# Nanobody design against an aminopeptidase P family N-terminal domain

The target is an aminopeptidase P family N-terminal domain-containing protein from Mesorhizobium sp., and the sequence used may cover just one domain. The binder is a 126-residue nanobody.

Target sequence: MATTSAAIPLTGLSFPKSEYERRLQNVFEAMERAKLDALVVSSHGRLQYLSGYNGRGAYFAPFPLILVPGQKPVMVVREYEMGAVRPDTWVEEIVPYT

Starting nanobody: QVQLQESGGGLVQAGGSLRLSCAASGNTSSIVWVGWYRQAPGKERELVASIILGVVIKYADSVKGRFTISRDNAKNTVYLQMNSLKPEDTAVYYCAAQLMDGDIVPLSGNRNNLYWGQGTQVTVSS

Residues are numbered sequentially along each chain, not by an antibody scheme. The site centers on the target's strand from Asp37 to Val41, which the nanobody's CDR3 runs alongside, toward the helical Arg46. CDR2 covers a neighboring hydrophobic patch formed by target Pro64, Ile66, Val74 and Val95.

All structures and outcomes here come from computation, not from experiment. Each mutant is compared with the parent, meaning the best design so far, and every swap is in the nanobody.

## The hydrophobic patch and the strand

The first mutant changes leucine 53 to phenylalanine, where the CDR2 leucine rests on target Pro64 and Ile66. It is predicted to bind worse. The ring keeps both contacts and reaches target Val40, while the salt bridge from nanobody Lys58 to target Asp37 disappears. The larger side chain may shift the loop unfavorably.

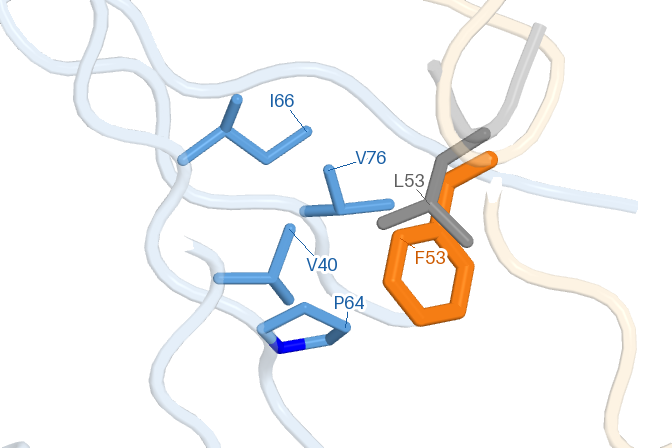
Leucine 53 to phenylalanine beside target Val40, Pro64 and Ile66, with the old side chain gray, the new one orange and target residues blue. The close-ups each come from a single predicted structure, whose polar contacts are dashed; the description keeps to bonds found in a majority of the models.

In CDR3, proline 106 to tyrosine replaces a residue lying against target Leu36. The swap is predicted to be tolerated, with no clear gain, and the parent stays. Tyrosine touches target Leu39 as well, suggesting there is room here. Nanobody Lys58 loses its salt bridge and Asn73 its hydrogen bond to target Thr98, so neither seems essential.

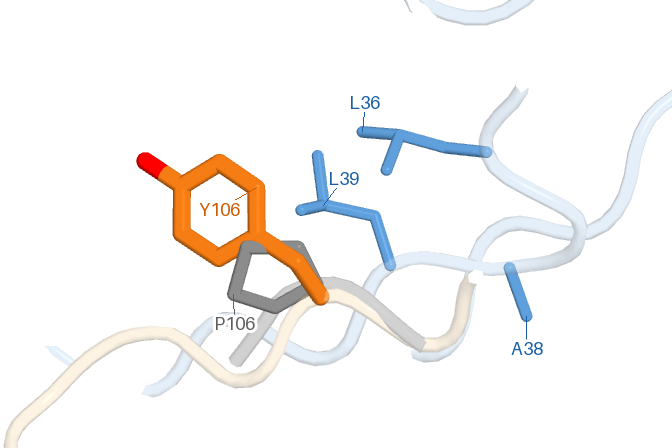
Proline 106 to tyrosine near target Leu36, Ala38 and Leu39.

Valine 56 to glycine alters a CDR2 residue that contacts target Ile66 and Val74. Predicted binding is weaker. Glycine makes no consistent contact, so the likely cost is lost hydrophobic burial, perhaps along with a floppier loop.

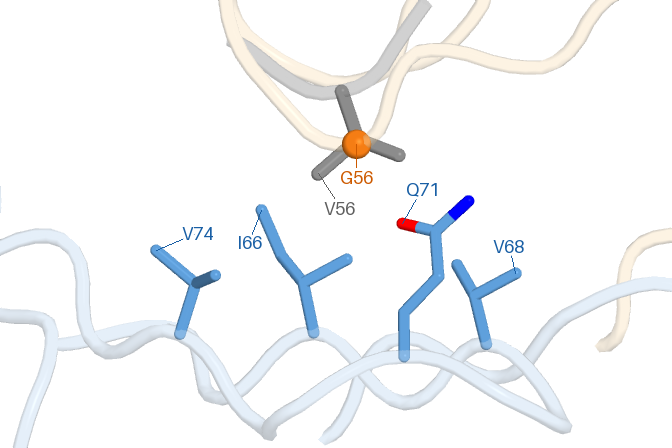
Valine 56 to glycine near target Ile66 and Val74.

Valine 105 to leucine is paired with leucine 107 to phenylalanine. In the parent, Val105 forms a backbone hydrogen bond with target Val40, while Leu107 bonds likewise with target Asp37 and Ala38 and rests on Ala38. The mutant is disfavored by the calculation. The backbone pairing survives and Phe107 reaches target Val40, but nanobody Val32 loses its contact there, and the Lys58 and Asn73 links go too. Crowding is possible, though neither swap can be blamed individually.

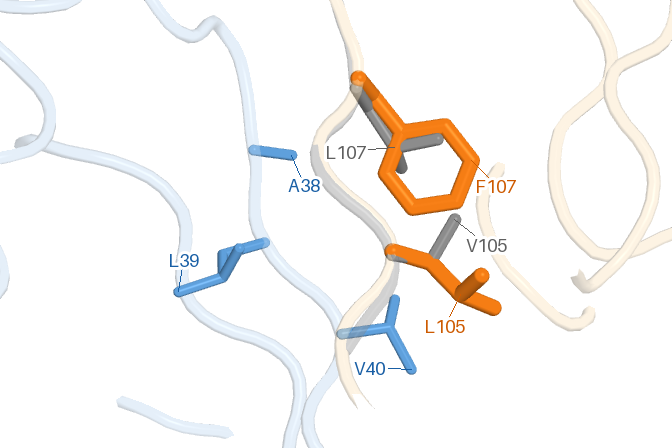
Valine 105 to leucine and leucine 107 to phenylalanine along target Ala38, Leu39 and Val40.

Serine 108 to methionine changes a residue that only grazes target Lys35, Leu36 and Asp37. Predicted binding is about the same, and the swap is not retained. Methionine settles against target Leu36, and nanobody Lys58 loses its salt bridge. Extra hydrophobic contact at this edge apparently offers little.

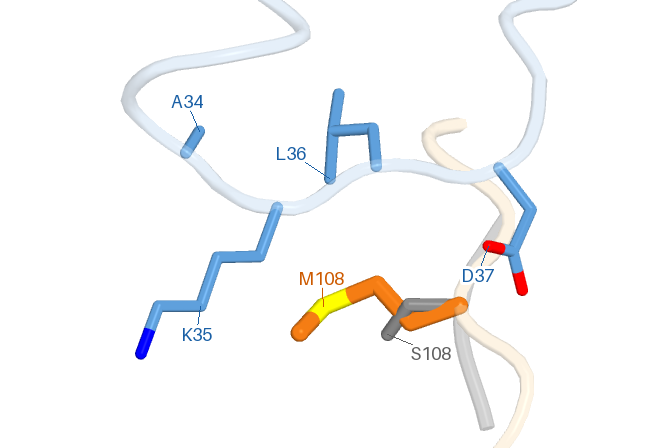
Serine 108 to methionine near target Lys35, Leu36 and Asp37.

## Both sides of the site

The next mutant combines leucine 53 to valine, leucine 107 to threonine and serine 108 to aspartate. The leucines contact the target's Pro64–Ile66 patch and its strand, respectively, and the serine is peripheral. Predicted binding is much weaker. Val53 retains only target Ile66, Thr107 loses the backbone bonds and merely brushes Ala38, and Asp108 has no stable partner. Reduced hydrophobic cover and repulsion from target Asp37 could both contribute.

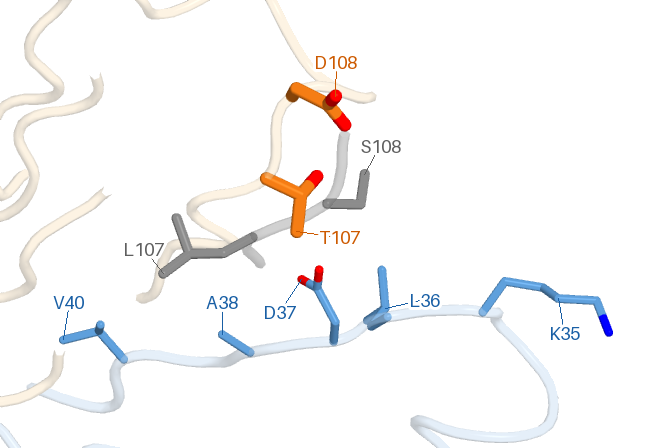
Leucine 107 to threonine and serine 108 to aspartate near target Leu36, Asp37 and Ala38.

Valine 32 to serine, valine 56 to leucine and proline 106 to valine come together. The original residues touch target Val40, the Ile66–Val74 pair and Leu36, respectively. The combination is predicted to be severely damaging. The complex cannot be modelled reliably, so contacts offer no explanation.

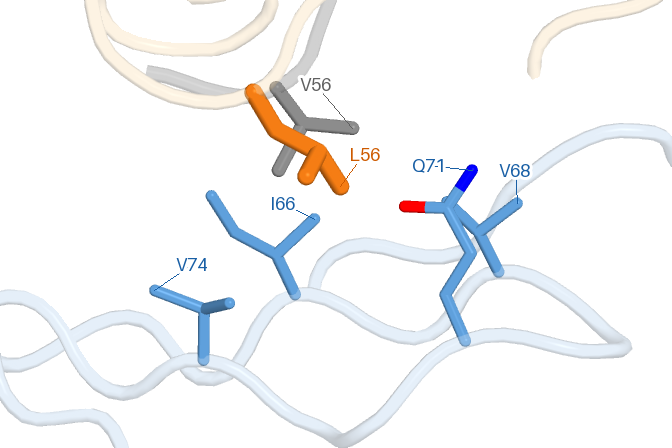
Valine 56 to leucine near target Ile66, Val68 and Val74.

Another mutant carries leucine 53 to glycine, lysine 58 to glycine and isoleucine 104 to lysine. In the parent, Leu53 covers target Pro64 and Ile66, Lys58 pairs with target Asp37, and Ile104 lies against target Leu39 and Arg46. It is predicted to bind far worse, again with an uncertain binding mode. Stripping CDR2 side chains and putting a positive charge near target Arg46 are both plausible causes.

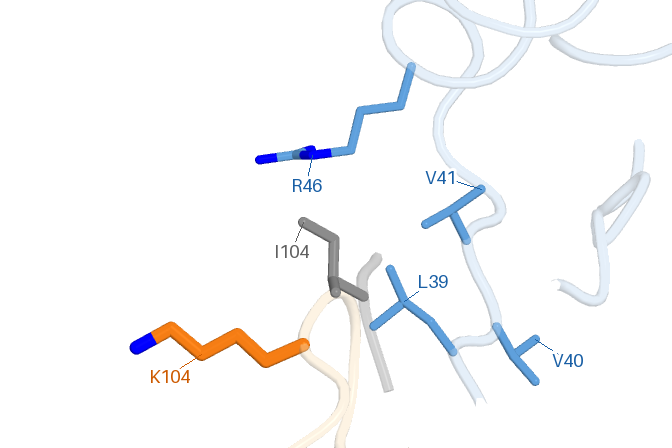
Isoleucine 104 to lysine near target Leu39 and Arg46, with the mutant laid onto the parent's pose.

## CDR3 along the target strand

Isoleucine 104 to proline changes only the residue contacting target Leu39 and Arg46. This swap is predicted to improve binding, and the mutant becomes the parent. Proline keeps both contacts. Next door, nanobody Asp103 trades its backbone pairing with target Ser42 for side-chain hydrogen bonds to the backbone of Ser42 and Ser43. Proline restricts backbone rotation and may hold the loop in a shape that presents the acid well.

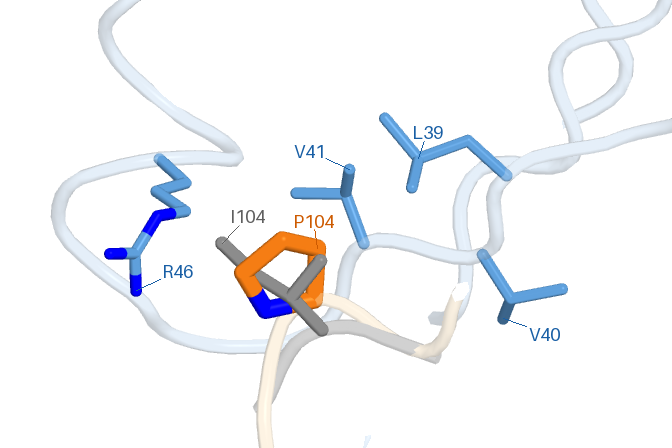
Isoleucine 104 to proline beside target Leu39 and Arg46.

Aspartate 103 to glutamate is combined with glycine 109 to arginine. The aspartate touches target Val41, hydrogen-bonds to Ser42 and Ser43 and pairs with Arg46, while the glycine's backbone bonds to target Asp37. The calculation favors this mutant, and both swaps carry forward. Glu103 keeps the salt bridge and the bonds to the serines' backbone. Arg109 forms salt bridges with target Glu32 and Asp37 and a backbone bond with Lys35, and nanobody Arg111 now pairs with Asp37 too. Better charge matching probably outweighs the lost contacts of nanobody Val32 and Asn73, although the swaps' shares are unresolved.

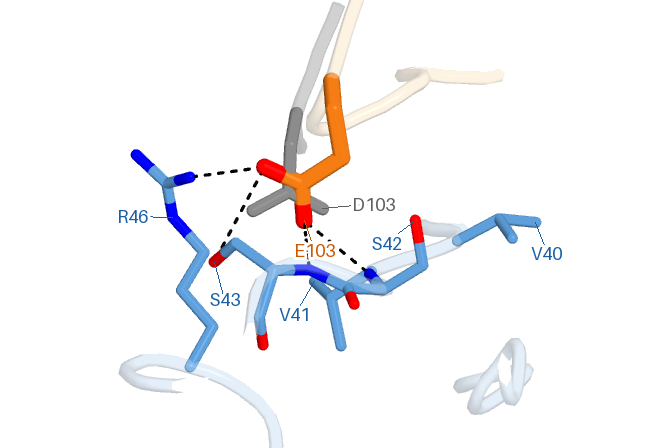
Aspartate 103 to glutamate beside target Ser42, Ser43 and Arg46.

Tryptophan 33 to tyrosine accompanies valine 105 to tryptophan and proline 106 to alanine. Trp33, in CDR1, has no regular target contact, Val105 pairs with the backbone of target Val40, and Pro106 touches target Leu36. Predicted binding is stronger, and this becomes the parent. Tyr33 stays out of contact and Ala106 still meets Leu36. Trp105 keeps the backbone bond and now lies against target Val40, as does nanobody Leu53. Fuller burial of that valine is a plausible reason, but no single swap can take the credit.

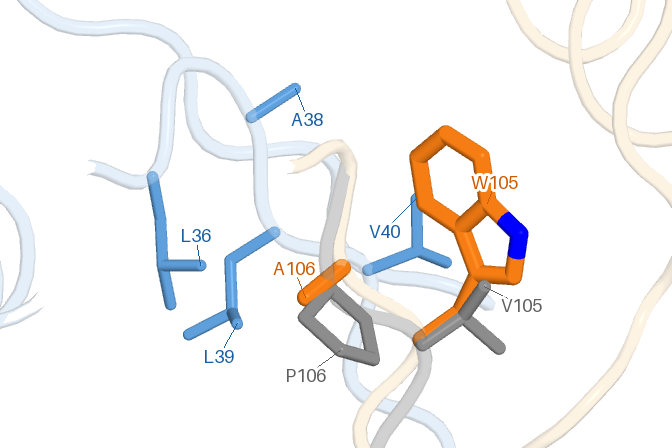
Valine 105 to tryptophan and proline 106 to alanine along target Leu36, Leu39 and Val40.

Proline 104 to isoleucine, tryptophan 105 to valine and alanine 106 to proline restore the starting residues over a stretch that contacts target Leu39, Arg46, Val40 and Leu36. The mutant is predicted to bind much worse. Nanobody Val105 and Leu53 do not cover target Val40, though Val32 returns to it, and Glu103 loses its bonds to the backbone of target Ser42 and Ser43. New framework hydrogen bonds to target Thr98 evidently do not compensate.

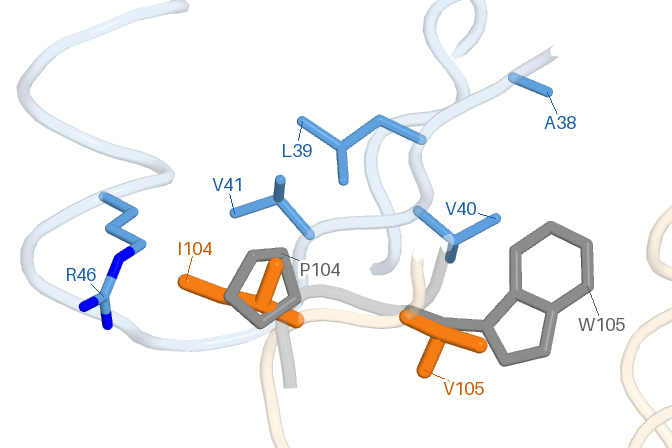
Proline 104 to isoleucine and tryptophan 105 to valine near target Leu39, Val40 and Arg46.

## The Ile66 surface and the CDR3 contacts

Isoleucine 52 to phenylalanine changes a CDR2 residue seated on target Ile66. It is predicted to impair binding greatly. The ring leaves Ile66 for target Ala38 and Val68, suggesting that hydrophobicity is not enough without the right shape.

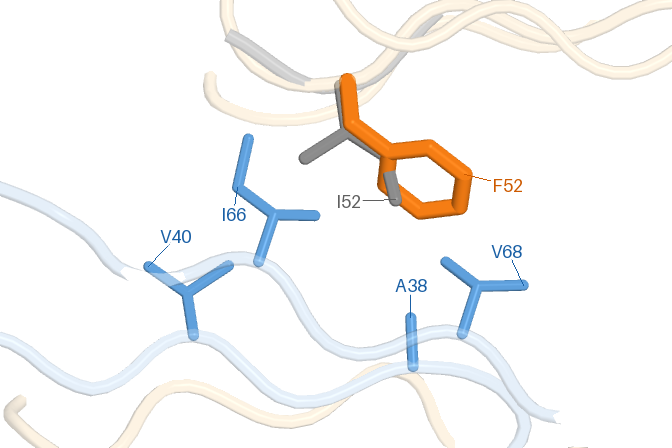
Isoleucine 52 to phenylalanine among target Ala38, Ile66 and Val68.

Glutamate 103 to arginine, serine 108 to valine and arginine 109 to histidine form one mutant. In the parent, Glu103 engages target Ser42, Ser43 and Arg46, Ser108 skims target Lys35 and Leu36, and Arg109 bridges target Glu32 and Asp37. Predicted binding is far weaker. Arg103 finds no lasting contact, Val108 only brushes the strand, and His109 rests on target Leu36 without salt bridges. Lost charge pairing at both ends is the likely cause, perhaps worsened by repulsion from target Arg46.

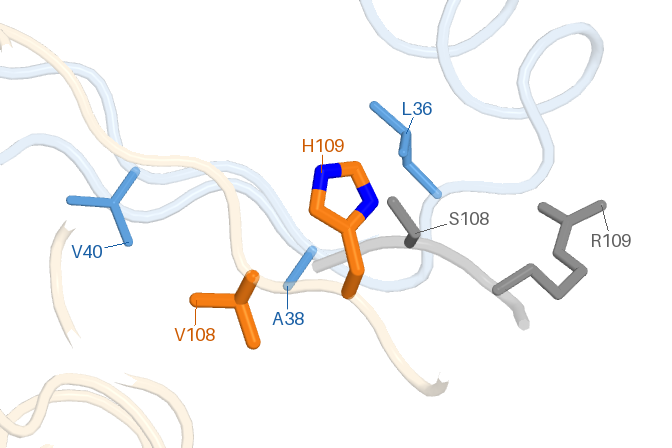
Arginine 109 to histidine and serine 108 to valine near target Leu36, Ala38 and Val40, with the parent laid onto the mutant's pose.

Glutamate 103 to aspartate joins proline 104 to isoleucine and tryptophan 105 to valine, across the segment contacting target Leu39, Val40, Ser42, Ser43 and Arg46. The calculation strongly disfavors it. Asp103 bonds to target Ser42 through its own backbone and forms no salt bridge, Ile104 moves from target Arg46 to Val41, and Val105 keeps only its backbone bond. Since aspartate reaches Arg46 in earlier designs, its shorter length is unlikely to be the whole explanation.

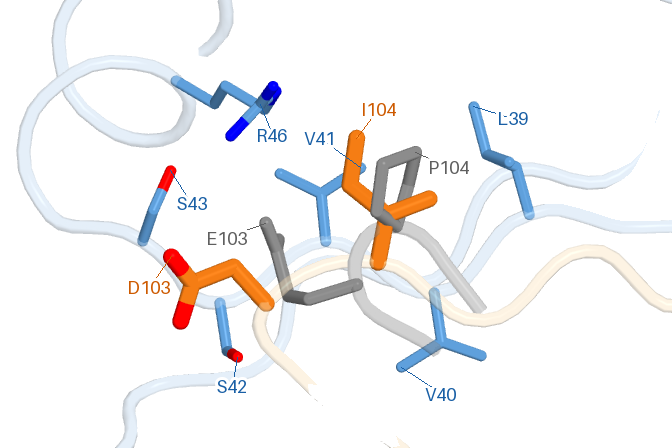
Glutamate 103 to aspartate and proline 104 to isoleucine near target Val41, Ser42, Ser43 and Arg46.

Isoleucine 52 to proline revisits the contact with target Ile66. The swap is predicted to be highly damaging. Proline scarcely reaches Ile66, and nanobody Val56 loses target Ile66 and Val74, although Val55 moves onto Ile66. CDR2 appears to rearrange, and like phenylalanine, proline fails to reproduce isoleucine's fit.

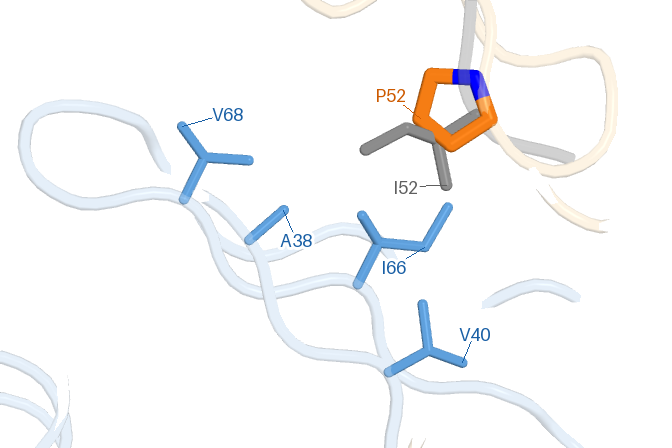
Isoleucine 52 to proline near target Val40, Ile66 and Val68.

Proline 104 to isoleucine and tryptophan 105 to valine also appear as a pair, replacing residues that contact target Leu39, Arg46 and Val40. The mutant is predicted to bind far worse. Ile104 keeps proline's partners and adds target Val41, yet nanobody Glu103 loses its side-chain bonds to the serines' backbone, and Val105 and Leu53 leave target Val40. With positions 103 and 106 unchanged, this shows that the pair matters, without isolating tryptophan's contribution.

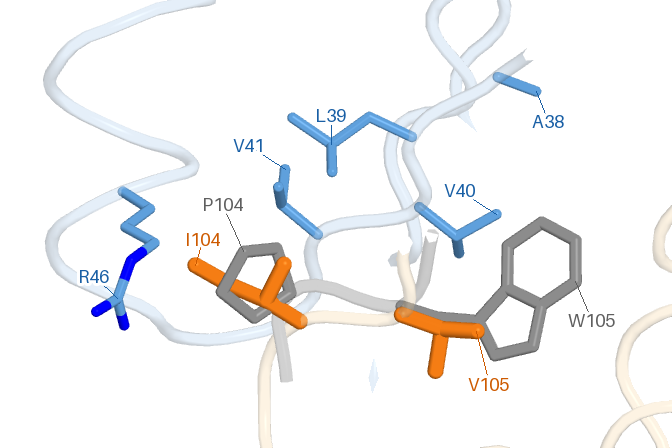
Proline 104 to isoleucine and tryptophan 105 to valine beside target Leu39, Val40, Val41 and Arg46.

## What the target wants from a binder

The best design overall carries Tyr33, Glu103, Pro104, Trp105, Ala106 and Arg109. It is predicted to bind far better than the starting nanobody, with a confidently modelled interface.

Final nanobody: QVQLQESGGGLVQAGGSLRLSCAASGNTSSIVYVGWYRQAPGKERELVASIILGVVIKYADSVKGRFTISRDNAKNTVYLQMNSLKPEDTAVYYCAAQLMDGEPWALSRNRNNLYWGQGTQVTVSS

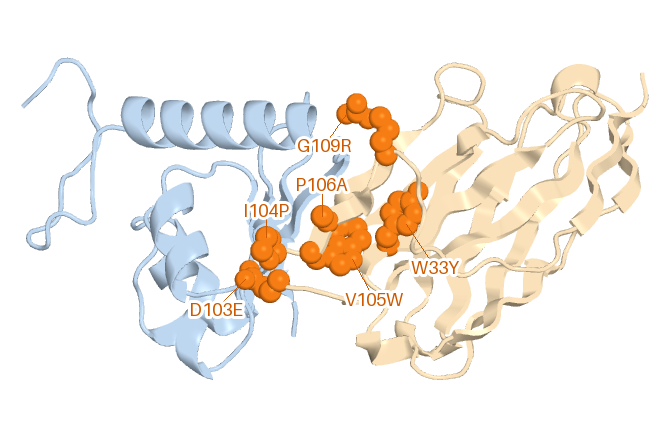
The whole final complex, with the target pale blue, the nanobody pale orange and side chains that differ from the start as orange spheres.

The predictions favor a CDR3 that pairs with the target's strand through the backbone of positions 105 and 107, with matched charges at either end. An acid at 103 meets target Ser42, Ser43 and Arg46, while arginines at 109 and 111 meet the acidic edge around target Glu32 and Asp37. Between them, the calculations prefer proline at 104, in company with tryptophan at 105 over target Val40 and leucine at 107 over target Ala38. Positions 106 and 108 appear more permissive.

On CDR2, the predictions favor aliphatic Ile52, Leu53 and Val56 around target Ile66. They argue against phenylalanine at 52 or 53, proline at 52 and glycine at 56. Positive charge near target Arg46 and an acid at 108 also look unwise, though that evidence comes only from combined swaps.